# An antibody Fv against a DUF3768 domain-containing protein: interface review

## The starting design

The starting design was an antibody Fv directed at a DUF3768 domain-containing protein from Sphingomonadales. All structures and outcomes here were computed, not measured, with each mutation's effect inferred from the predicted interface.

Target: MINFAELTPEQKAAYVEKVAGLNDQLRANINSPAPNIVVMTQGILAMVDSNPIIAVARQMELMFIVGNYANFSEDNNPHGERDFGDFEWRGVRCYWKIDYYDRQTEWGSPDPSDPGVTCRVLTILRADEY

Starting design: VH: QVQLQESGPGLVKPSETLSLTCTVSGFTSSNAKSHWVRQAPGKGLEWLGVISHYGSADYNTPFTSRLTISVDTSKNQFSLKLSSVTAADTAVYYCARDDHRLIDHWGQGTLVTVSS VL: EIVLTQSPDFQSVTPKEKVTITCRASQSVSSRLHWYQQKPDQSPKLLIKHADILDSGIPSRFSGSGSGTDFTLTINSLEAEDAATYYCQQSYGAKYTFGQGTKLEIK

A model of the two together, with the target as the first chain:
């Protein structure tokens, strides 16, 4: 566990950027996330289609949108962690978010900057499921 | 599910330090933020500040000289210390959980009275 | 500081009537505006998130609208249990603020 309050401004910025970089890596590798986890909610899955060929194509489109997301602003990223984003998909307001847990997903991560002790969970969801 | 419970003395003398602890139970991620909000009797909600899991805090501007929020992740607790209290600091104090810019859970609140 | 100003401060209402409460922000908060209900001696309860999305379990008579600086909470057919104080809250900046509150009472 780190003591963030005792870090210099430069060390604080470096810590936050390391956390953000790990979040970027998860999204960039969204199709091969292990040991991290990517989840789509039931509301998202309901938007893909009953036809399995269309469902796969739509899931691939969605994963591409989230993986390439770069629309960060003070509105959605005021602390610089790049752990949350909003987008419109198929006429519906959606979010993606990343949560930091320990490796057993029993508690919060003891150090989100250390992938050896952290399991990142990326969730794609509709705004009304939030 | 996440639950929050405030604890601490209900009576504090003027000029002393008000000290409260919020205990978080249930499943939660480490990037959830923890807030303190208070409400004076018959008045509205007043945001006091927020702290991250790793201890980065922001405070409401009028309180920056008197307020400290801290976190003890080993105990799933975060705390509030408000120094040099007056009768104006009498309020119900709430802790609250913030999940990605949305406060979605509140503690039940604890009344702190500042009186001689 | 982003100041949220609600109107009215107080309203006495008859059951079944439509109630409109407004919240004006001193600068744009985009859609990062949320509404809470607080009944006497209770903690606040989330009603509307992100300007216009009902929280889970909230009755459909509640609705929210708006973006930027001007937001509205509407109760389309007031029920006696809706007597409460309502607060808007912004999460646009790192420092959150609440509106001053709107108290609704039943006539």
């Amino acid at each position: 566990m780190i003591n963030f309050a005792e870090l210099t401004p430069e060390q604080k910025a470096a810590y936050v950027e390391k956390v953000a970089g790990l979040n970027d890596q998860l999204r960039a590798n969204i199709n091969s996330p292990a040991p991290n986890i990517v989840v789509m909610t039931q509301g998202i899955l309901a938007m893909v289609d009953s036809n399995p060929i269309i469902a796969v194509a739509r899931q691939m489109e969605l994963m591409f949108i989230v993986g390439n997301y770069a629309n960060f602003s003070e509105d959605n990223n005021p602390h610089g962690e790049r752990d949350f984003g909003d987008f419109e998909w198929r006429g519906v307001r959606c979010y993606w978010k990343i949560d930091y847990y320990d490796r057993q997903t029993e508690w919060g991560s003891p150090d989100p900057s250390d992938p050896g002790v952290t399991c990142r969970v990326l969730t794609i969801l509709r705004a009304d499921e939030y | 599910q996440v639950q929050l419970q405030e604890s601490g003395p209900g009576l504090v003398k003027p000029s002393e330090t008000l000290s409260l602890t919020c205990t978080v139970s249930g499943f939660t991620s480490s990037n959830a933020k923890s807030h303190w909000v208070r409400q004076a009797p018959g008045k509205g909600l007043e945001w006091l500040g927020v702290i991250s899991h790793y201890g980065s805090a922001d405070y409401n501007t009028p309180f920056t000289s008197r307020l400290t929020i801290s976190v003890d992740t080993s105990k799933n607790q975060f705390s509030l210390k408000l120094s040099s209290v007056t009768a104006a600091d009498t309020a119900v104090y709430y802790c609250a959980r913030d999940d990605h810019r949305l406060i979605d859970h509140w503690g039940q609140g604890t009344l702190v009275t500042v009186s001689s | 500081e982003i100041v949220l100003t609600q109107s009215p401060d107080f309203q006495s209402v008859t059951p079944k009537e439509k109630v409109t409460i407004t919240c004006r922000a001193s600068q744009s908060v985009s859609s990062r505006l949320h509404w809470y209900q607080q009944k006497p001696d209770q903690s606040p309860k989330l009603l509307i998130k992100h300007a216009d999305i009902l929280d889970s379990g909230i009755p459909s008579r509640f609705s929210g609208s708006g973006s930027g600086t001007d937001f509205t909470l509407t109760i389309n057919s007031l029920e006696a249990e809706d007597a409460a104080t309502y607060y808007c809250q912004q999460s646009y900046g790192a420092k959150y603020t609440f509106g001053q509150g709107t108290k609704l009472e039943i006539k």

Binder residues are marked HC (heavy chain) or LC (light chain), and unmarked residues belong to the target. Numbering is sequential along each chain.

CDR-H1 lay along the target strand from I98 to Y101, while CDR-H2 reached F4, Y15 and E81. CDR-H3 sat against D83, F84, K97 and the terminal Y130. The light chain met the acidic D75 and D86 through CDR-L1, and R93 and Y95 through CDR-L2. Each round was made from, and compared with, the best variant up to then, called the working design.

## CDR-H3 at target D83 and K97

The thing to know about round 1, HC H100D, is that it greatly weakened the predicted interaction. The histidine had hydrogen-bonded to D83 and the I98 backbone while resting against D83, F84 and K97. Aspartate gave these up for a salt bridge to K97, which the neighbouring HC D99 lost. It also brought a negative charge close to target D99, a plausible further cost. The histidine stayed.

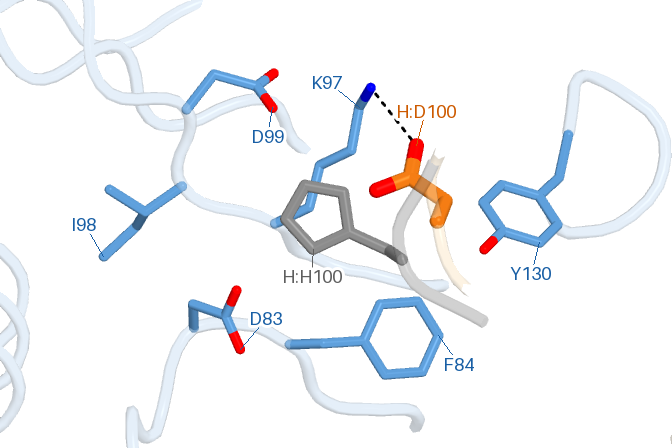
HC H100D among target D83, F84, K97 and D99, with the old side chain in gray, the new one in orange and target residues in blue. In every panel, a dashed line is a polar contact in that particular model; only those that persist from model to model count as bonds in the text.

## The light chain at target R93 and D75

LC S31L, in round 2, probably improved binding, going by the prediction. The serine had only grazed R93, whereas leucine packed against it. The long aliphatic stem of arginine can support a hydrophobic neighbour, which may explain the gain. LC S31L entered the working design.

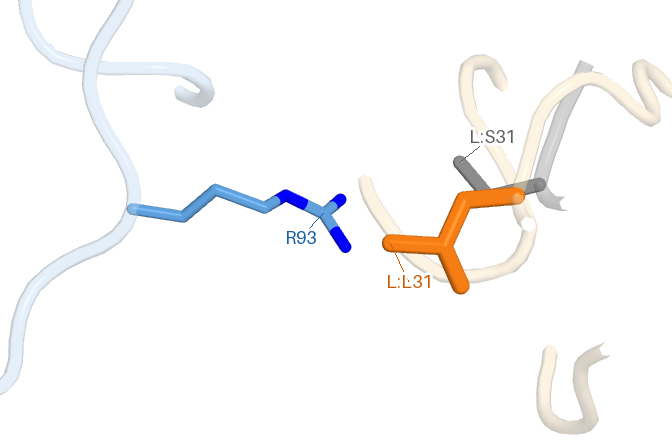
LC S31L beside target R93.

Round 3 modified the binder through LC D52L, and its predicted affinity fell sharply. The aspartate had formed a salt bridge with R93. The leucine variant could not be placed reliably on the target, so its contacts are unknown, but loss of the charge pair is a reasonable suspect. The mutation was dropped.

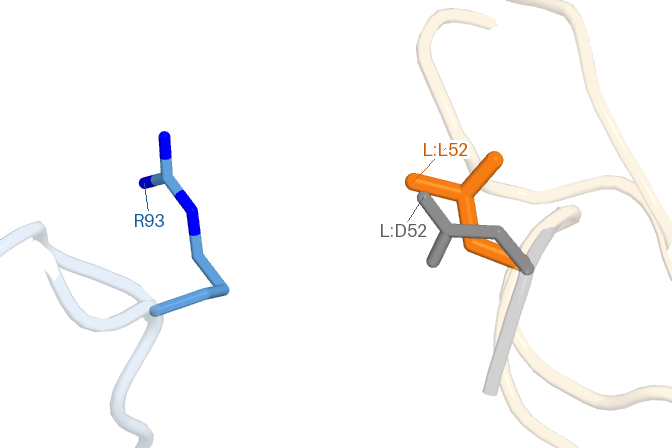
LC D52L shown with target R93.

Round 4 assessed LC S30T against the target: essentially no change in predicted affinity. In the working design at this stage, the serine made only glancing contact with D75, and threonine did the same. The added methyl group apparently offered nothing, and serine was retained.

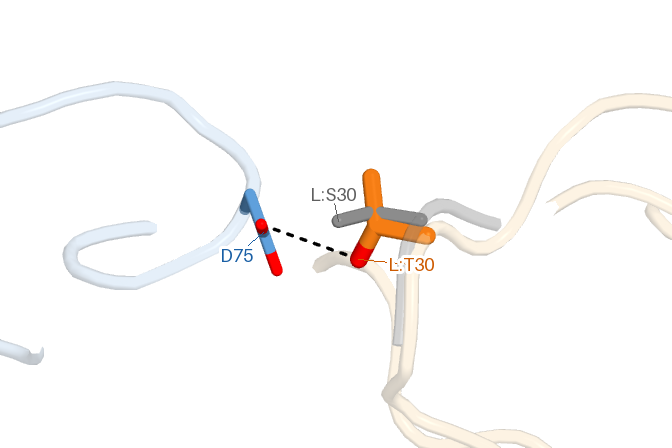
LC S30T near target D75.

## CDR-H1 along the target strand

The model suggested that HC S30W, in round 5, left affinity far lower than before. Serine had hydrogen-bonded to the Y100 backbone through its own backbone and its hydroxyl, and had nestled against G108 and S109. Tryptophan leaned on Y100, S109 and P112 and bonded to the S109 backbone, but lost the hydrogen bonds to Y100. Nearby, HC F27 exchanged T105 and E106 for W107. The bulky ring seems to have displaced the loop from its strand pairing, and it was not kept.

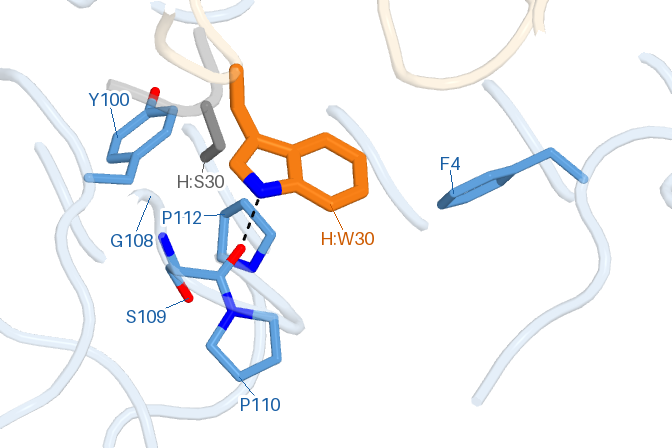
HC S30W among target Y100, G108, S109 and P112.

The main point about round 6, HC N31S, is that it greatly strengthened the predicted interaction. Asparagine had hydrogen-bonded to D83 and the I98 backbone. Serine bonded to target D99 instead and stayed in contact with Y100. HC S29 took over the hydrogen bond that the HC S30 side chain had made to the Y100 backbone, and HC S30 now packed against Y100. The shorter side chain may have let the loop settle more comfortably along the strand. HC N31S joined LC S31L in the working design.

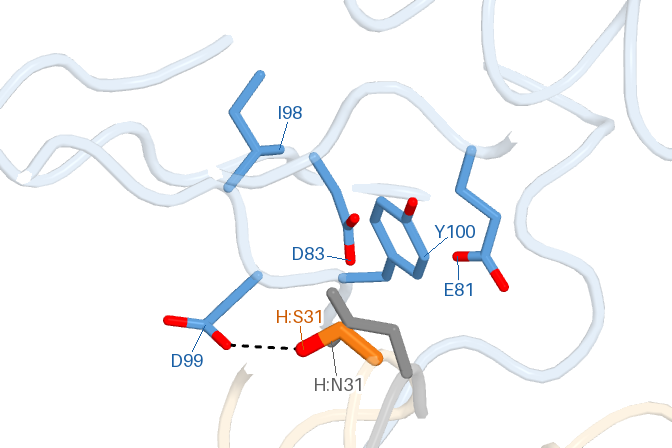
HC N31S with target D83, I98, D99 and Y100.

## Around the target loop from E74 to H79

LC R32G and LC Y92P, made together in round 7, probably made no difference to modelled binding. Glycine gave up the arginine's salt bridges to D75 and D86, and proline kept the tyrosine's contact with D75 but not with E74. LC G93 gained a main-chain hydrogen bond with D75. Either the salt bridges contributed little or the new arrangement offset their loss, and the paired change cannot say which. Neither mutation was carried forward.

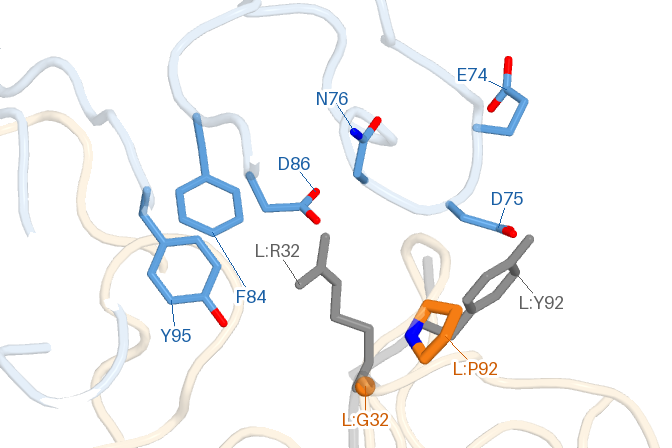
LC R32G and LC Y92P with target E74, D75 and D86.

With HC D58E in round 8, the binder's predicted affinity held steady. Aspartate had just brushed H79, and the longer glutamate found no lasting contact with the target. Little seems to have been at stake, and the working design kept aspartate.

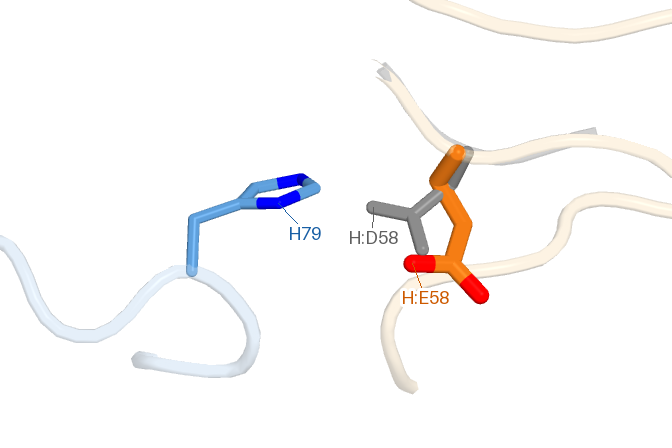
HC D58E near target H79.

Round 9 tested LC V29I together with LC Y96F: a gain in predicted affinity. Neither position held a consistent target contact before or after, so direct contacts do not explain the result. Elsewhere, HC D58 gained a hydrogen bond to H79, LC S30 to D75 and HC R101 to the D75 backbone, while HC R101 left F84. Altered packing within the Fv may have adjusted the loops, though neither mutation can be credited alone. Both entered the working design.

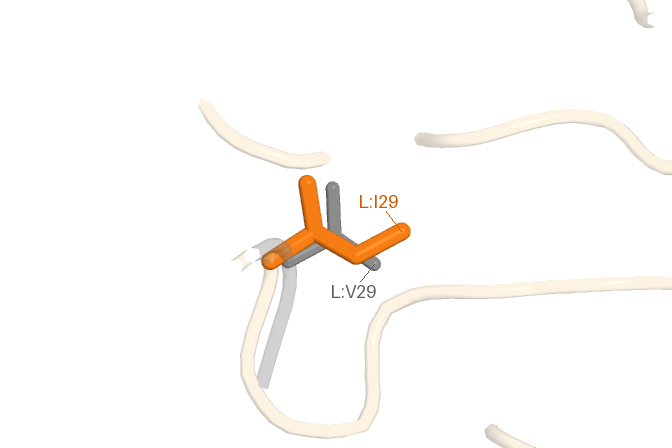
LC V29I, with no target residue near enough to be drawn.

## CDR-H2 and CDR-H3

In round 10, the model suggested that HC Y54Q left affinity lower than before. Tyrosine had lain against F4, Y15, V16 and E81 and hydrogen-bonded to E81. Glutamine kept only the contacts with F4 and Y15. This largely hydrophobic patch with an acidic edge appears to suit an aromatic ring bearing a hydroxyl, and tyrosine stayed.

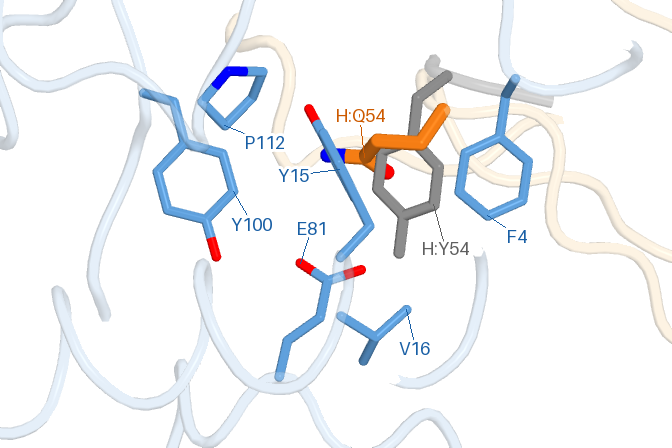
HC Y54Q among target F4, Y15, V16 and E81.

The thing to know about HC H100Q, in round 11, is that it left the predicted interaction much weaker. Glutamine preserved the contact with K97 and the hydrogen bonds to the I98 backbone and Y130, but lost D83 and F84. Hydrogen bonds from HC S29, HC R101 and LC S30 also disappeared. Since glutamine is neutral, charge repulsion alone is unlikely to explain this position's sensitivity. The mutation was set aside.

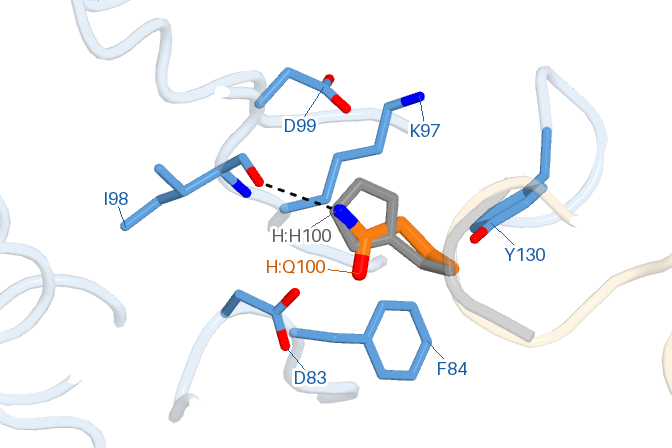
HC H100Q with target D83, F84, K97 and I98.

HC S56Q, in round 12, probably had no real effect on computed binding. Glutamine rested on F4 as serine had, suggesting room for a longer side chain but no reward for it. Light-chain contacts shifted around D75 and thinned at R93 without an evident net cost. Serine remained.

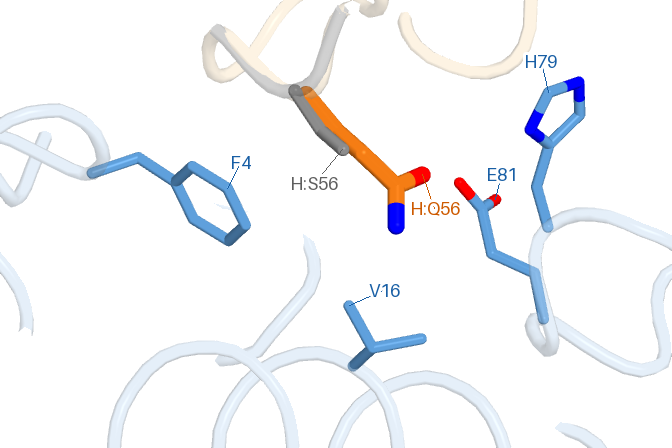
HC S56Q with target F4, V16, H79 and E81.

Round 13 altered the binder through HC H100Y, and its expected affinity dropped steeply. Tyrosine packed against F84, K97 and Y130 but made none of the histidine's hydrogen bonds, and the CDR-H1 contacts rearranged. An aromatic ring was apparently not enough. Aspartate, glutamine and tyrosine all lost the interaction with D83, making it the likeliest common cause. Histidine was again retained.

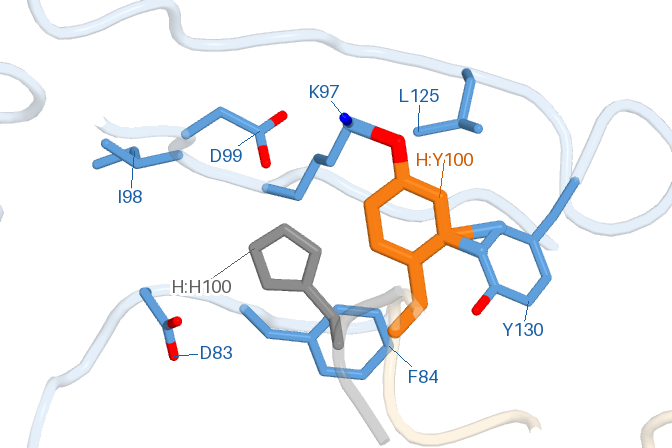
HC H100Y among target D83, F84, K97 and Y130.

Round 14 weighed HC D58Y against the target: no appreciable change in predicted affinity. The aspartate's hydrogen bond to H79 gave way to tyrosine packing on the same residue, while HC H53 traded its bond to the S109 backbone for contact with P112. The exchanges may have roughly balanced, and the working design was left as it stood.

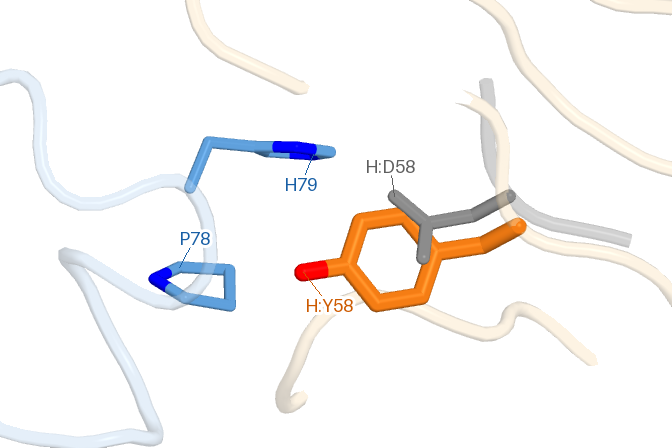
HC D58Y beside target P78 and H79.

## The whole interface

The best design of the series carried HC N31S, LC V29I, LC S31L and LC Y96F. Its predicted binding was far better than that of the starting design, and its interface was modelled with confidence.

Final design: VH: QVQLQESGPGLVKPSETLSLTCTVSGFTSSSAKSHWVRQAPGKGLEWLGVISHYGSADYNTPFTSRLTISVDTSKNQFSLKLSSVTAADTAVYYCARDDHRLIDHWGQGTLVTVSS VL: EIVLTQSPDFQSVTPKEKVTITCRASQSISLRLHWYQQKPDQSPKLLIKHADILDSGIPSRFSGSGSGTDFTLTINSLEAEDAATYYCQQSYGAKFTFGQGTKLEIK

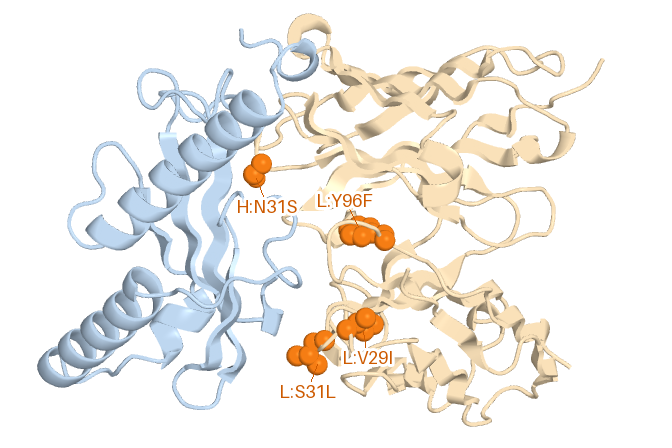
The final complex, with the target in pale blue, the binder in pale orange and side chains that differ from the start as orange spheres.

## What this target wants from a binder

On the heavy chain, the predictions favored histidine at HC 100, where it combined hydrogen bonds to D83 and the I98 backbone with packing against F84 and K97. Along the strand at target D99 and Y100 they favored small polar side chains, with serine at HC 30 and HC 31. At HC 54 they preferred tyrosine, spanning the hydrophobic patch and E81.

On the light chain, they favored meeting R93 with both an aspartate at LC 52 and a leucine at LC 31. LC I29 and LC F96 were preferred as a pair, despite lacking steady contact with the target. The substitutions tried at HC 56, HC 58 and LC 30, and the joint change at LC 32 and LC 92, were tolerated without benefit.

The changes to avoid, on these predictions, are an acid, an amide or a larger ring at HC 100, a bulky residue at HC 30, loss of the aromatic side chain at HC 54, and a hydrophobic replacement for the charge at LC 52.